The target was a bacterial FAS1-like dehydratase domain-containing protein. Its site combined an exposed β-strand edge with a neighbouring helical surface, largely hydrophobic and bordered by acidic residues.

Target sequence: MIDKKWIGYESPPSELSLERSRLRFFAKSIGETSAIYTDVEAARAAGYADLPAPPTFLFAAEMDSRASDLLLQTLEIPIAKILHGEQSFCYHQTVCAGDSITVRSRVDDIYVKKNGALEFVVKTSRATNQNNDLVAEMRSVIVVRN

Starting minibinder, 85 residues: MHVHIDFLKISGALLSALENRDKEALRKILEEVKEENGEDGETGVLAIAVYLLYVARRNKISKEKKDAMLEVISEFAEEIKKENQ

A model of the two together, with the target as the first chain:
């Protein structure tokens, strides 16, 4: 069982990778055909500093981050038992290749249902850019099936 | 942009649809996600892509299987974007 002492745990800050190749791959995966997502010159002509990230990219990048892995390790959650419950994300500002994006996460709650057969961890994350602007907020409910 | 997804509700149907290359099942899932999140077709496509990335990372799915599933998602996403234009 996950120890409730971890309520309030805050991850170390984690830098998300906004490399052009990662952004192009994500855009292709979601079917984006606009040249702004693949051609830097087209992106700059449209007013972006570099390739913009498609919406929800920061969620995918956060899930693949070292901070996400450290959270699972710290709470001693076996990956094999994880189901993804609920996910919410709110985007405030477009980010581009070359931006320095930092994510910080917090465990807001830990609770159980079905006499401990299901354990729930509520994680919130905030992404900020190099100017300390809030660019995205994310909330995940991680379900551990025992 | 504000997106909410209940993966417990859709995860079984989504995985089955991807494994079977069942684009009609994917479309039905997209419609359910759009009902919960509004008329943004990109929301549904992104939700599907994000879910696949999560599943691939969590279950350590082979590169070959991951690439095959991504091809299905990419083809479907292109069809949806054409239909919404």
């Amino acid at each position: 069982m996950i120890d409730k002492k971890w309520i309030g745990y805050e991850s170390p800050p984690s830098e998300l990778s906004l490399e052009r190749s990662r952004l192009r791959f994500f855009a292709k995966s979601i079917g984006e055909t606009s040249a702004i997502y693949t051609d830097v010159e087209a992106a700059r002509a449209a007013g972006y500093a570099d390739l913009p990230a498609p919406p929800t990219f920061l969620f995918a990048a956060e899930m693949d981050s070292r901070a996400s892995d450290l959270l699972l390790q710290t709470l001693e959650i076996p990956i094999a038992k994880i189901l993804h419950g609920e996910q919410s994300f709110c985007y405030h500002q477009t980010v581009c290749a070359g931006d320095s994006i930092t994510v910080r996460s917090r465990v807001d709650d830990i609770y159980v249902k079905k006499n401990g057969a299901l354990e729930f961890v509520v994680k919130t994350s905030r992404a900020t850019n190099q100017n300390n602007d809030l660019v995205a907020e994310m909330r995940s409910v991680i379900v551990v099936r025992n | 942009m504000h997106v909410h997804i209940d993966f417990l509700k859709i995860s079984g149907a989504l995985l089955s649809a991807l494994e079977n290359r069942d684009k009609e099942a994917l479309r039905k899932i997209l419609e359910e996600v759009k009902e919960e999140n509004g008329e943004d077709g990109e929301t549904g496509v992104l939700a599907i892509a994000v879910y696949l990335l999560y599943v691939a990372r969590r279950n350590k799915i082979s590169k070959e299987k991951k690439d095959a599933m991504l091809e299905v998602i990419s083809e479907f996403a292109e069809e949806i974007k054409k239909e919404n234009q």

The binder's Met1, Val3, Ile5 and Phe7 formed backbone hydrogen bonds with target Tyr91, Phe89, Gln87 and Gly85, respectively. Its third helix lay across target Phe26, Ile30 and Phe59, while its fourth reached Glu32. All structures and changes in binding described here were computed by a model, and none was measured.

## Design 1: I5H, V50Y, I73S

Predicted affinity fell with I5H, V50Y and I73S. In the parent sequence, strand residue Ile5 paired with target Gln87, Val50 in helix 3 rested on target Phe59, and Ile73 in helix 4 grazed target Ser29. The variant could not be placed reliably. Tyrosine may have crowded the helical surface, but no edit was isolated.

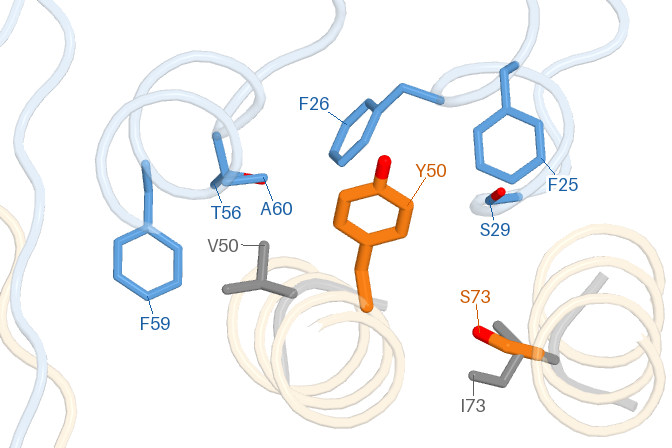
V50Y and I73S overlaid on the parent pose near target Phe26, Ser29 and Phe59, with old side chains gray, new ones orange and target residues blue. Here and below, any dashes link polar atoms that lie close in one sampled model; a bond that most other predictions lack is treated as absent in the text.

## Design 2: I5W, S74E, K81N

Combining I5W, S74E and K81N lowered predicted affinity. On binder helix 4, Ser74 had hydrogen-bonded to the target's Lys28 backbone, and Lys81 had formed a salt bridge with target Glu32. No dependable pose emerged, leaving both added bulk on the strand and a more negative helix as possible causes.

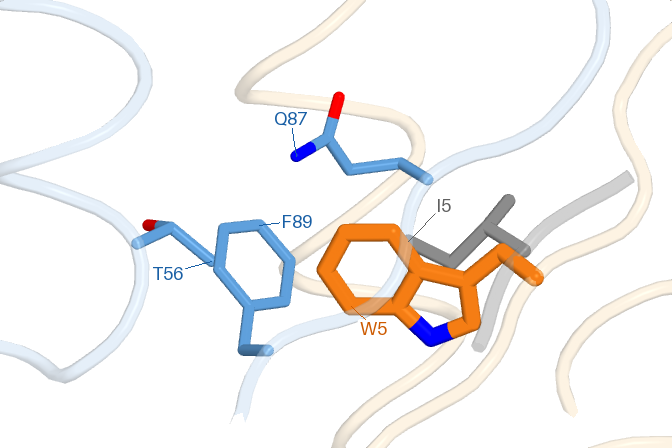
I5W beside target Thr56, Gln87 and Phe89.

## Design 3: R58E

R58E left predicted affinity about level. Arg58 in binder helix 3 had leaned against target Ile79 and Ile82, whereas glutamate found no lasting partner. That packing appeared dispensable, and the parent sequence was retained.

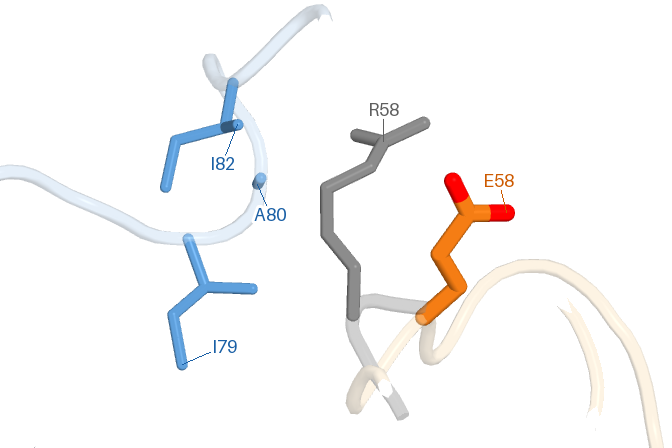
R58E near target Ile79, Ala80 and Ile82.

## Design 4: I5H, E42R, A77Q

With I5H, E42R and A77Q, predicted affinity dropped. Glu42 in binder helix 3 had sat near the like-charged target Glu32, and Ala77 in helix 4 against target Ile30. Arginine might have eased repulsion, but any benefit was hidden in a design that also altered the pairing strand and had no clear pose.

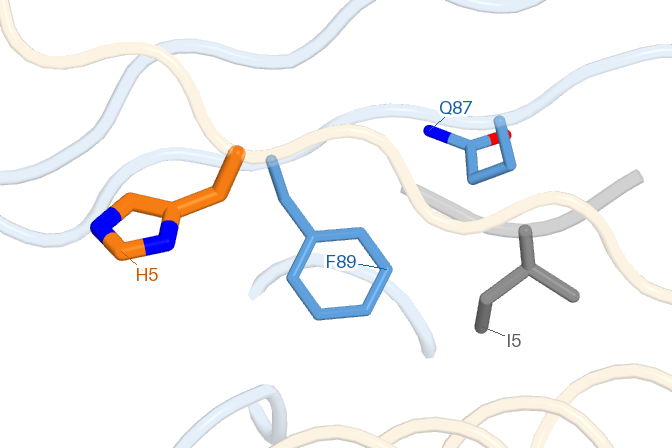
I5H overlaid on the parent pose beside target Gln87 and Phe89.

## Design 5: D6N

Predicted affinity held steady with D6N, which was not kept. Binder Asp6, at the strand's end, had brushed target Gly85; asparagine brushed both Gly85 and Glu86. Removing the charge while preserving size seemed to matter little.

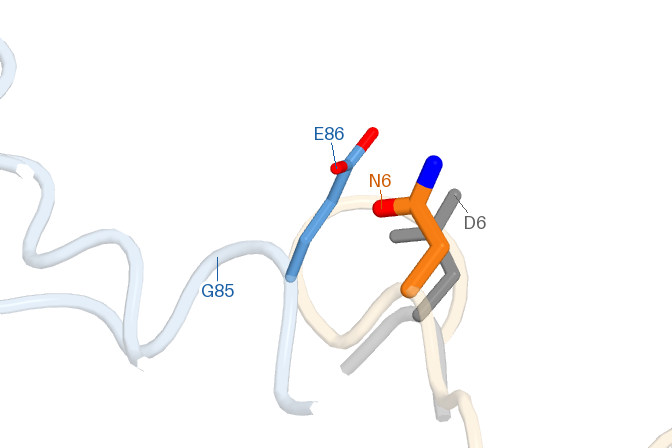
D6N next to target Gly85 and Glu86.

## Design 6: F7L

F7L made little difference to predicted affinity and was not adopted. Phe7 in binder helix 1 had contacted target His84 and Gln87. Leucine lay against His84 and Gly85 and kept the backbone bond to Gly85, while binder Tyr51 gained contact with target Phe59. An aromatic ring therefore seemed optional here.

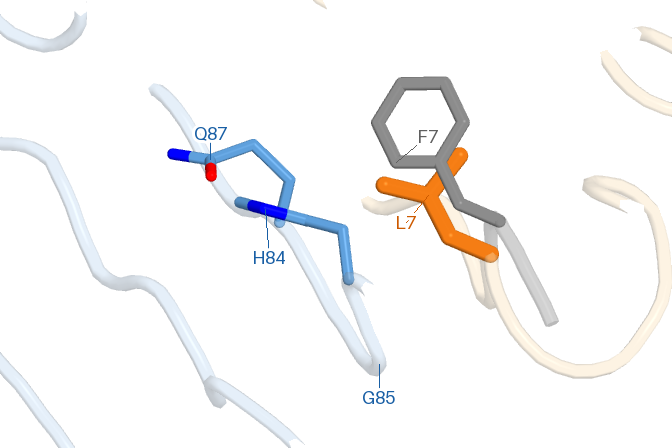
F7L among target His84, Gly85 and Gln87.

## Design 7: D6T, Y54L, E78I

The edits D6T, Y54L and E78I reduced predicted affinity. Binder Asp6 and the helix 4 residue Glu78 had only skimmed target Gly85 and Gly31, respectively, and Tyr54 in helix 3 had no consistent contact. These sparse contacts did not explain why the variant lacked a reliable pose.

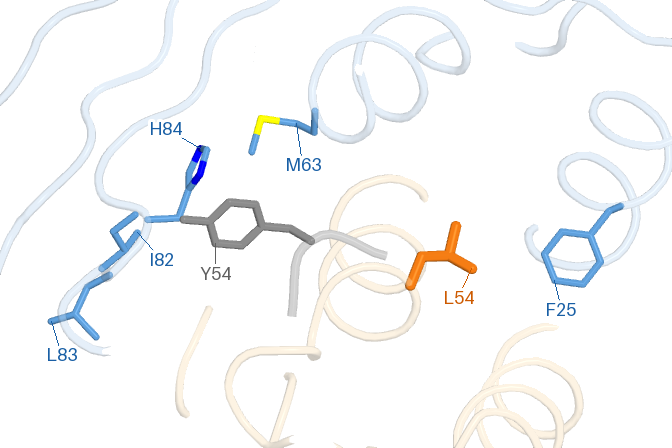
Y54L overlaid on the parent pose near target Met63, Ile82 and His84.

## Design 8: I5T, V50W, Y54E

Predicted affinity declined after I5T, V50W and Y54E. The binding geometry became uncertain. As in design 1, a large ring replaced the compact binder Val50 facing target Phe59, again suggesting crowding, although the more polar strand or the new charge at position 54 could also have contributed.

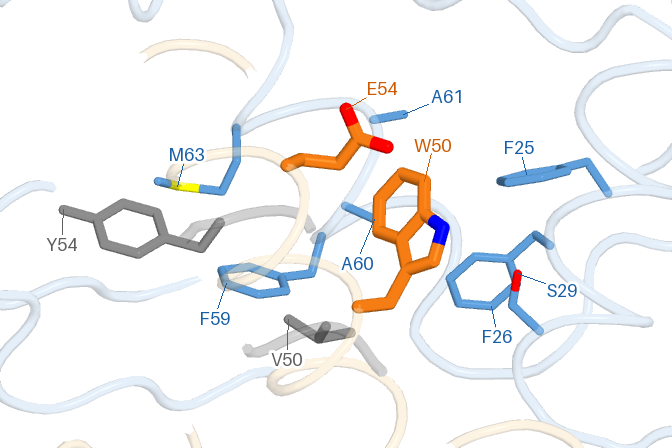
V50W and Y54E overlaid on the parent pose near target Phe26, Phe59 and Met63.

## Design 9: K81R

K81R produced essentially the same predicted affinity. Arginine preserved binder Lys81's salt bridge to target Glu32 and added hydrogen bonds to the target backbone at Ile30 and Gly31. Those bonds may merely have replaced bonds to water, and the edit was not carried forward.

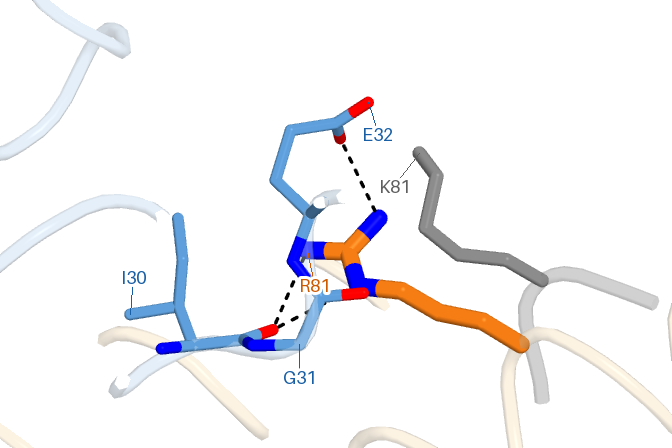
K81R beside target Ile30, Gly31 and Glu32.

## Design 10: F7I, L8F, E78N

Together, F7I, L8F and E78N brought predicted affinity down. Binder Phe7 and Leu8 had seated the start of helix 1 against the target strand, with Leu8 touching Leu83 and Gly85. Branching or bulk may have disturbed that fit, but there was no trustworthy pose to confirm it.

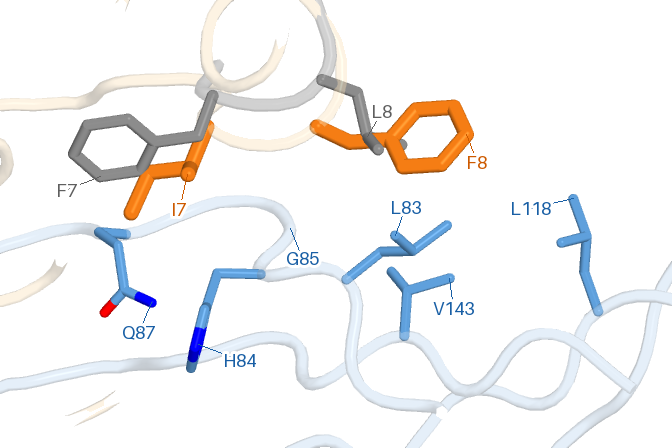
L8F and F7I near target Leu83, His84, Gly85 and Val143.

## Design 11: D6L, R57E, K81L

A fall in predicted affinity followed D6L, R57E and K81L. Binder Arg57, in helix 3, and Lys81 had formed salt bridges with target Asp64 and Glu32, respectively. The variant had no convincing placement; putting glutamate near Asp64 may have turned attraction into repulsion.

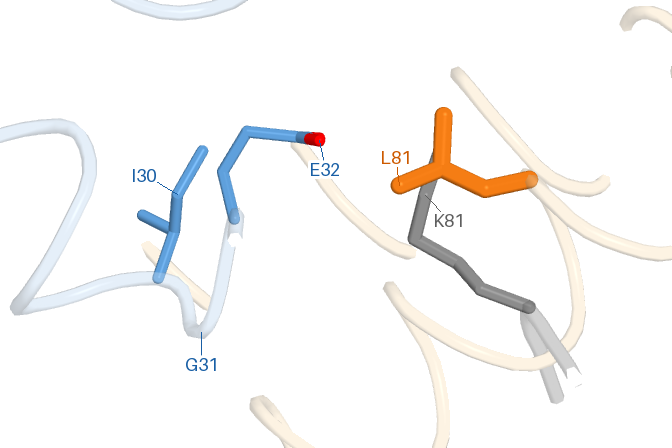
K81L near target Ile30, Gly31 and Glu32.

## Design 12: F7D

F7D alone lowered predicted affinity. The binder lost the ring that had rested on target His84 and Gln87, and its pose became unclear. Since leucine had been tolerated, this position probably needed hydrophobic packing that a short, charged side chain could not supply.

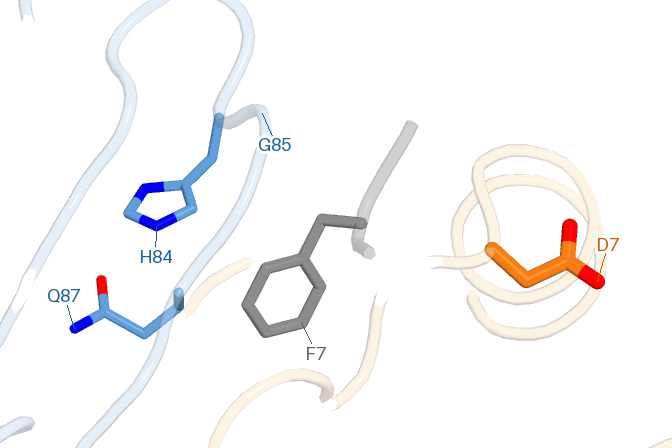
F7D overlaid on the parent pose beside target His84, Gly85 and Gln87.

## Design 13: Y54F, R57G, K81L

Predicted affinity barely moved with Y54F, R57G and K81L, so the parent sequence stayed. The pose shifted, losing both salt bridges and binder Ser74's bond to target Lys28. Binder Phe54, Thr43 and Ala47 gained packing against target Met63, Pro55 and Phe89, respectively. Either this compensated, or the salt bridges had contributed little.

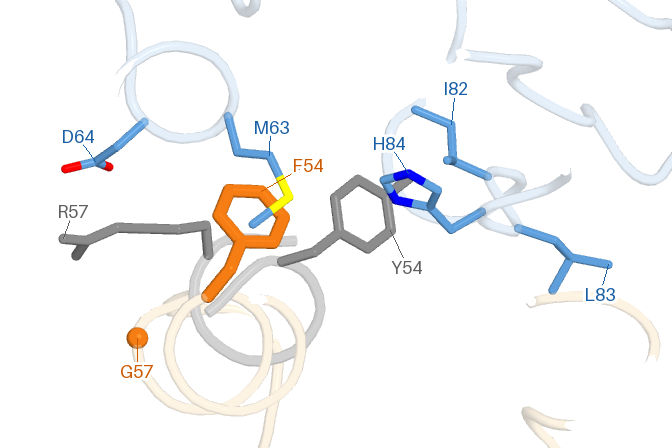
Y54F and R57G near target Met63, Asp64 and His84.

## Design 14: L46Y, R58E, F76V

With L46Y, R58E and F76V, predicted affinity rose sharply, and this design became the parent sequence. Leu46 in binder helix 3 had contacted target Ile30 and Thr56; tyrosine contacted Ile30 and Glu32. Its ring and hydroxyl plausibly suited this boundary between hydrophobic and polar surface.

Binder Asp6, Thr43 and Ala47 gained packing against target Glu86, Pro55 and Phe89, while the bonds from binder Ser74 to target Lys28 and binder Lys81 to target Glu32 disappeared. Neither Glu58 nor Val76 consistently touched the target, and R58E alone had been neutral. L46Y was thus a plausible contributor, but its effect could not be separated from that of F76V in helix 4.

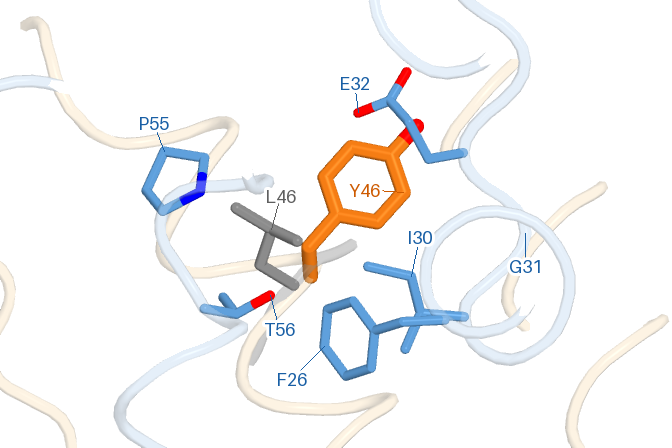
L46Y among target Phe26, Ile30, Glu32 and Thr56.

## Design 15: M1R, D6P, L8V

M1R, D6P and L8V sent predicted affinity steeply down. Binder Met1 had nestled against target Pro55 and Tyr91, and Asp6 against target Glu86. Binder Leu8 had touched target Leu83 and shared a backbone bond with His84. No reliable pose remained. Proline could have distorted the strand, while either other edit could have weakened hydrophobic packing.

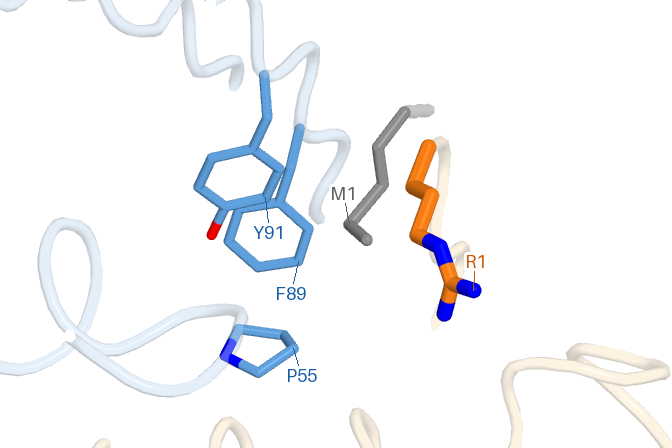
M1R beside target Pro55, Phe89 and Tyr91.

## Design 16: L8M

L8M raised predicted affinity greatly and joined the parent sequence. Methionine kept the backbone bond to target His84 but packed against target Val143 in place of Leu83. Its flexible, unbranched chain may have reached a surface that leucine could not. Binder Phe7, Leu53 and Leu70 gained contacts with target Phe59, Ser29 and Ile30, while binder His4 and Thr43 lost packing against target Ser88 and Pro55, suggesting a wider adjustment.

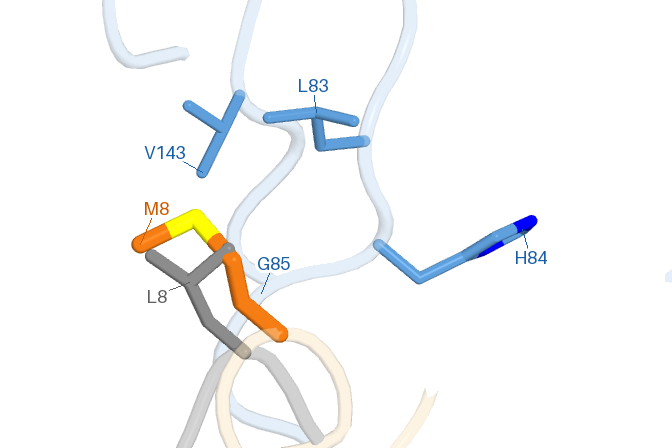
L8M near target Leu83, His84, Gly85 and Val143.

## Design 17: D6H

Predicted affinity fell sharply with D6H. Binder Asp6 had lain near the like-charged target Glu86, yet replacing it left no credible pose, a result the contacts did not explain. Asparagine had been tolerated in an earlier parent sequence, so size or backbone preference may have mattered more than charge.

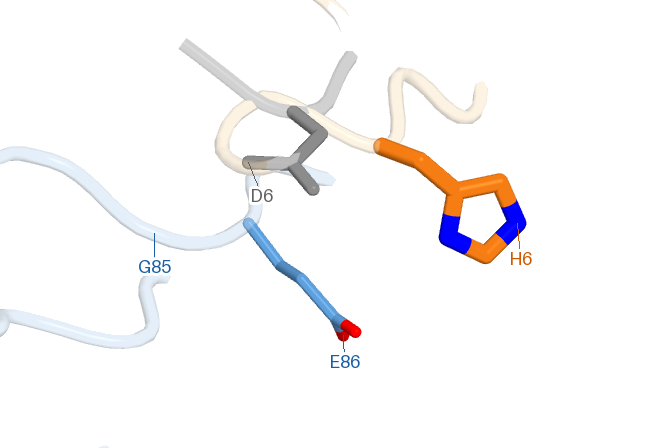
D6H next to target Gly85 and Glu86.

## The resulting binder

Design 16 was best overall, carrying L46Y, R58E, F76V and L8M, with predicted affinity far above the start.

Final sequence: MHVHIDFMKISGALLSALENRDKEALRKILEEVKEENGEDGETGVYAIAVYLLYVARENKISKEKKDAMLEVISEVAEEIKKENQ

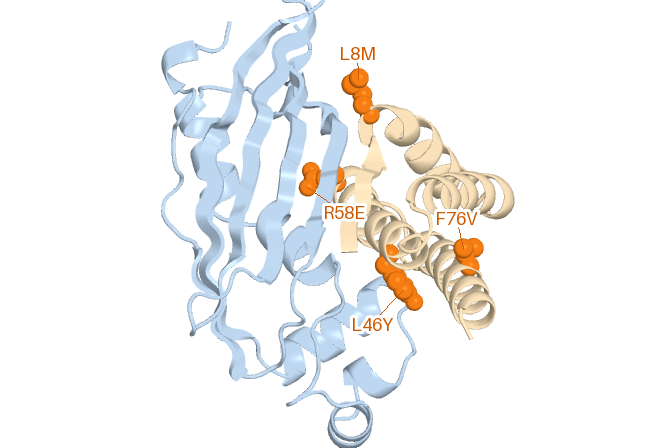
The final complex, with the target pale blue, the binder pale orange and side chains differing from the start as orange spheres.

In its confidently modelled interface, binder Tyr46 also hydrogen-bonded to target Glu32, and binder Lys81 again formed a salt bridge with that residue.

The predictions favored a binder strand paired along target Gly85 to Tyr91, followed by phenylalanine or leucine at binder position 7 and methionine at 8. On helix 3, the favored design placed tyrosine at 46 against target Ile30 and Glu32, and compact valine at 50 against target Phe26, Phe59 and Ala60. Salt bridges from binder positions 57 and 81 appeared replaceable.

The clearest binder residues to avoid were aspartate at 7 and histidine at 6, where the predictions accepted the smaller aspartate or asparagine. Replacing Met1 or Ile5, or putting a large ring at 50, was also disfavored, though only ever tested alongside other edits.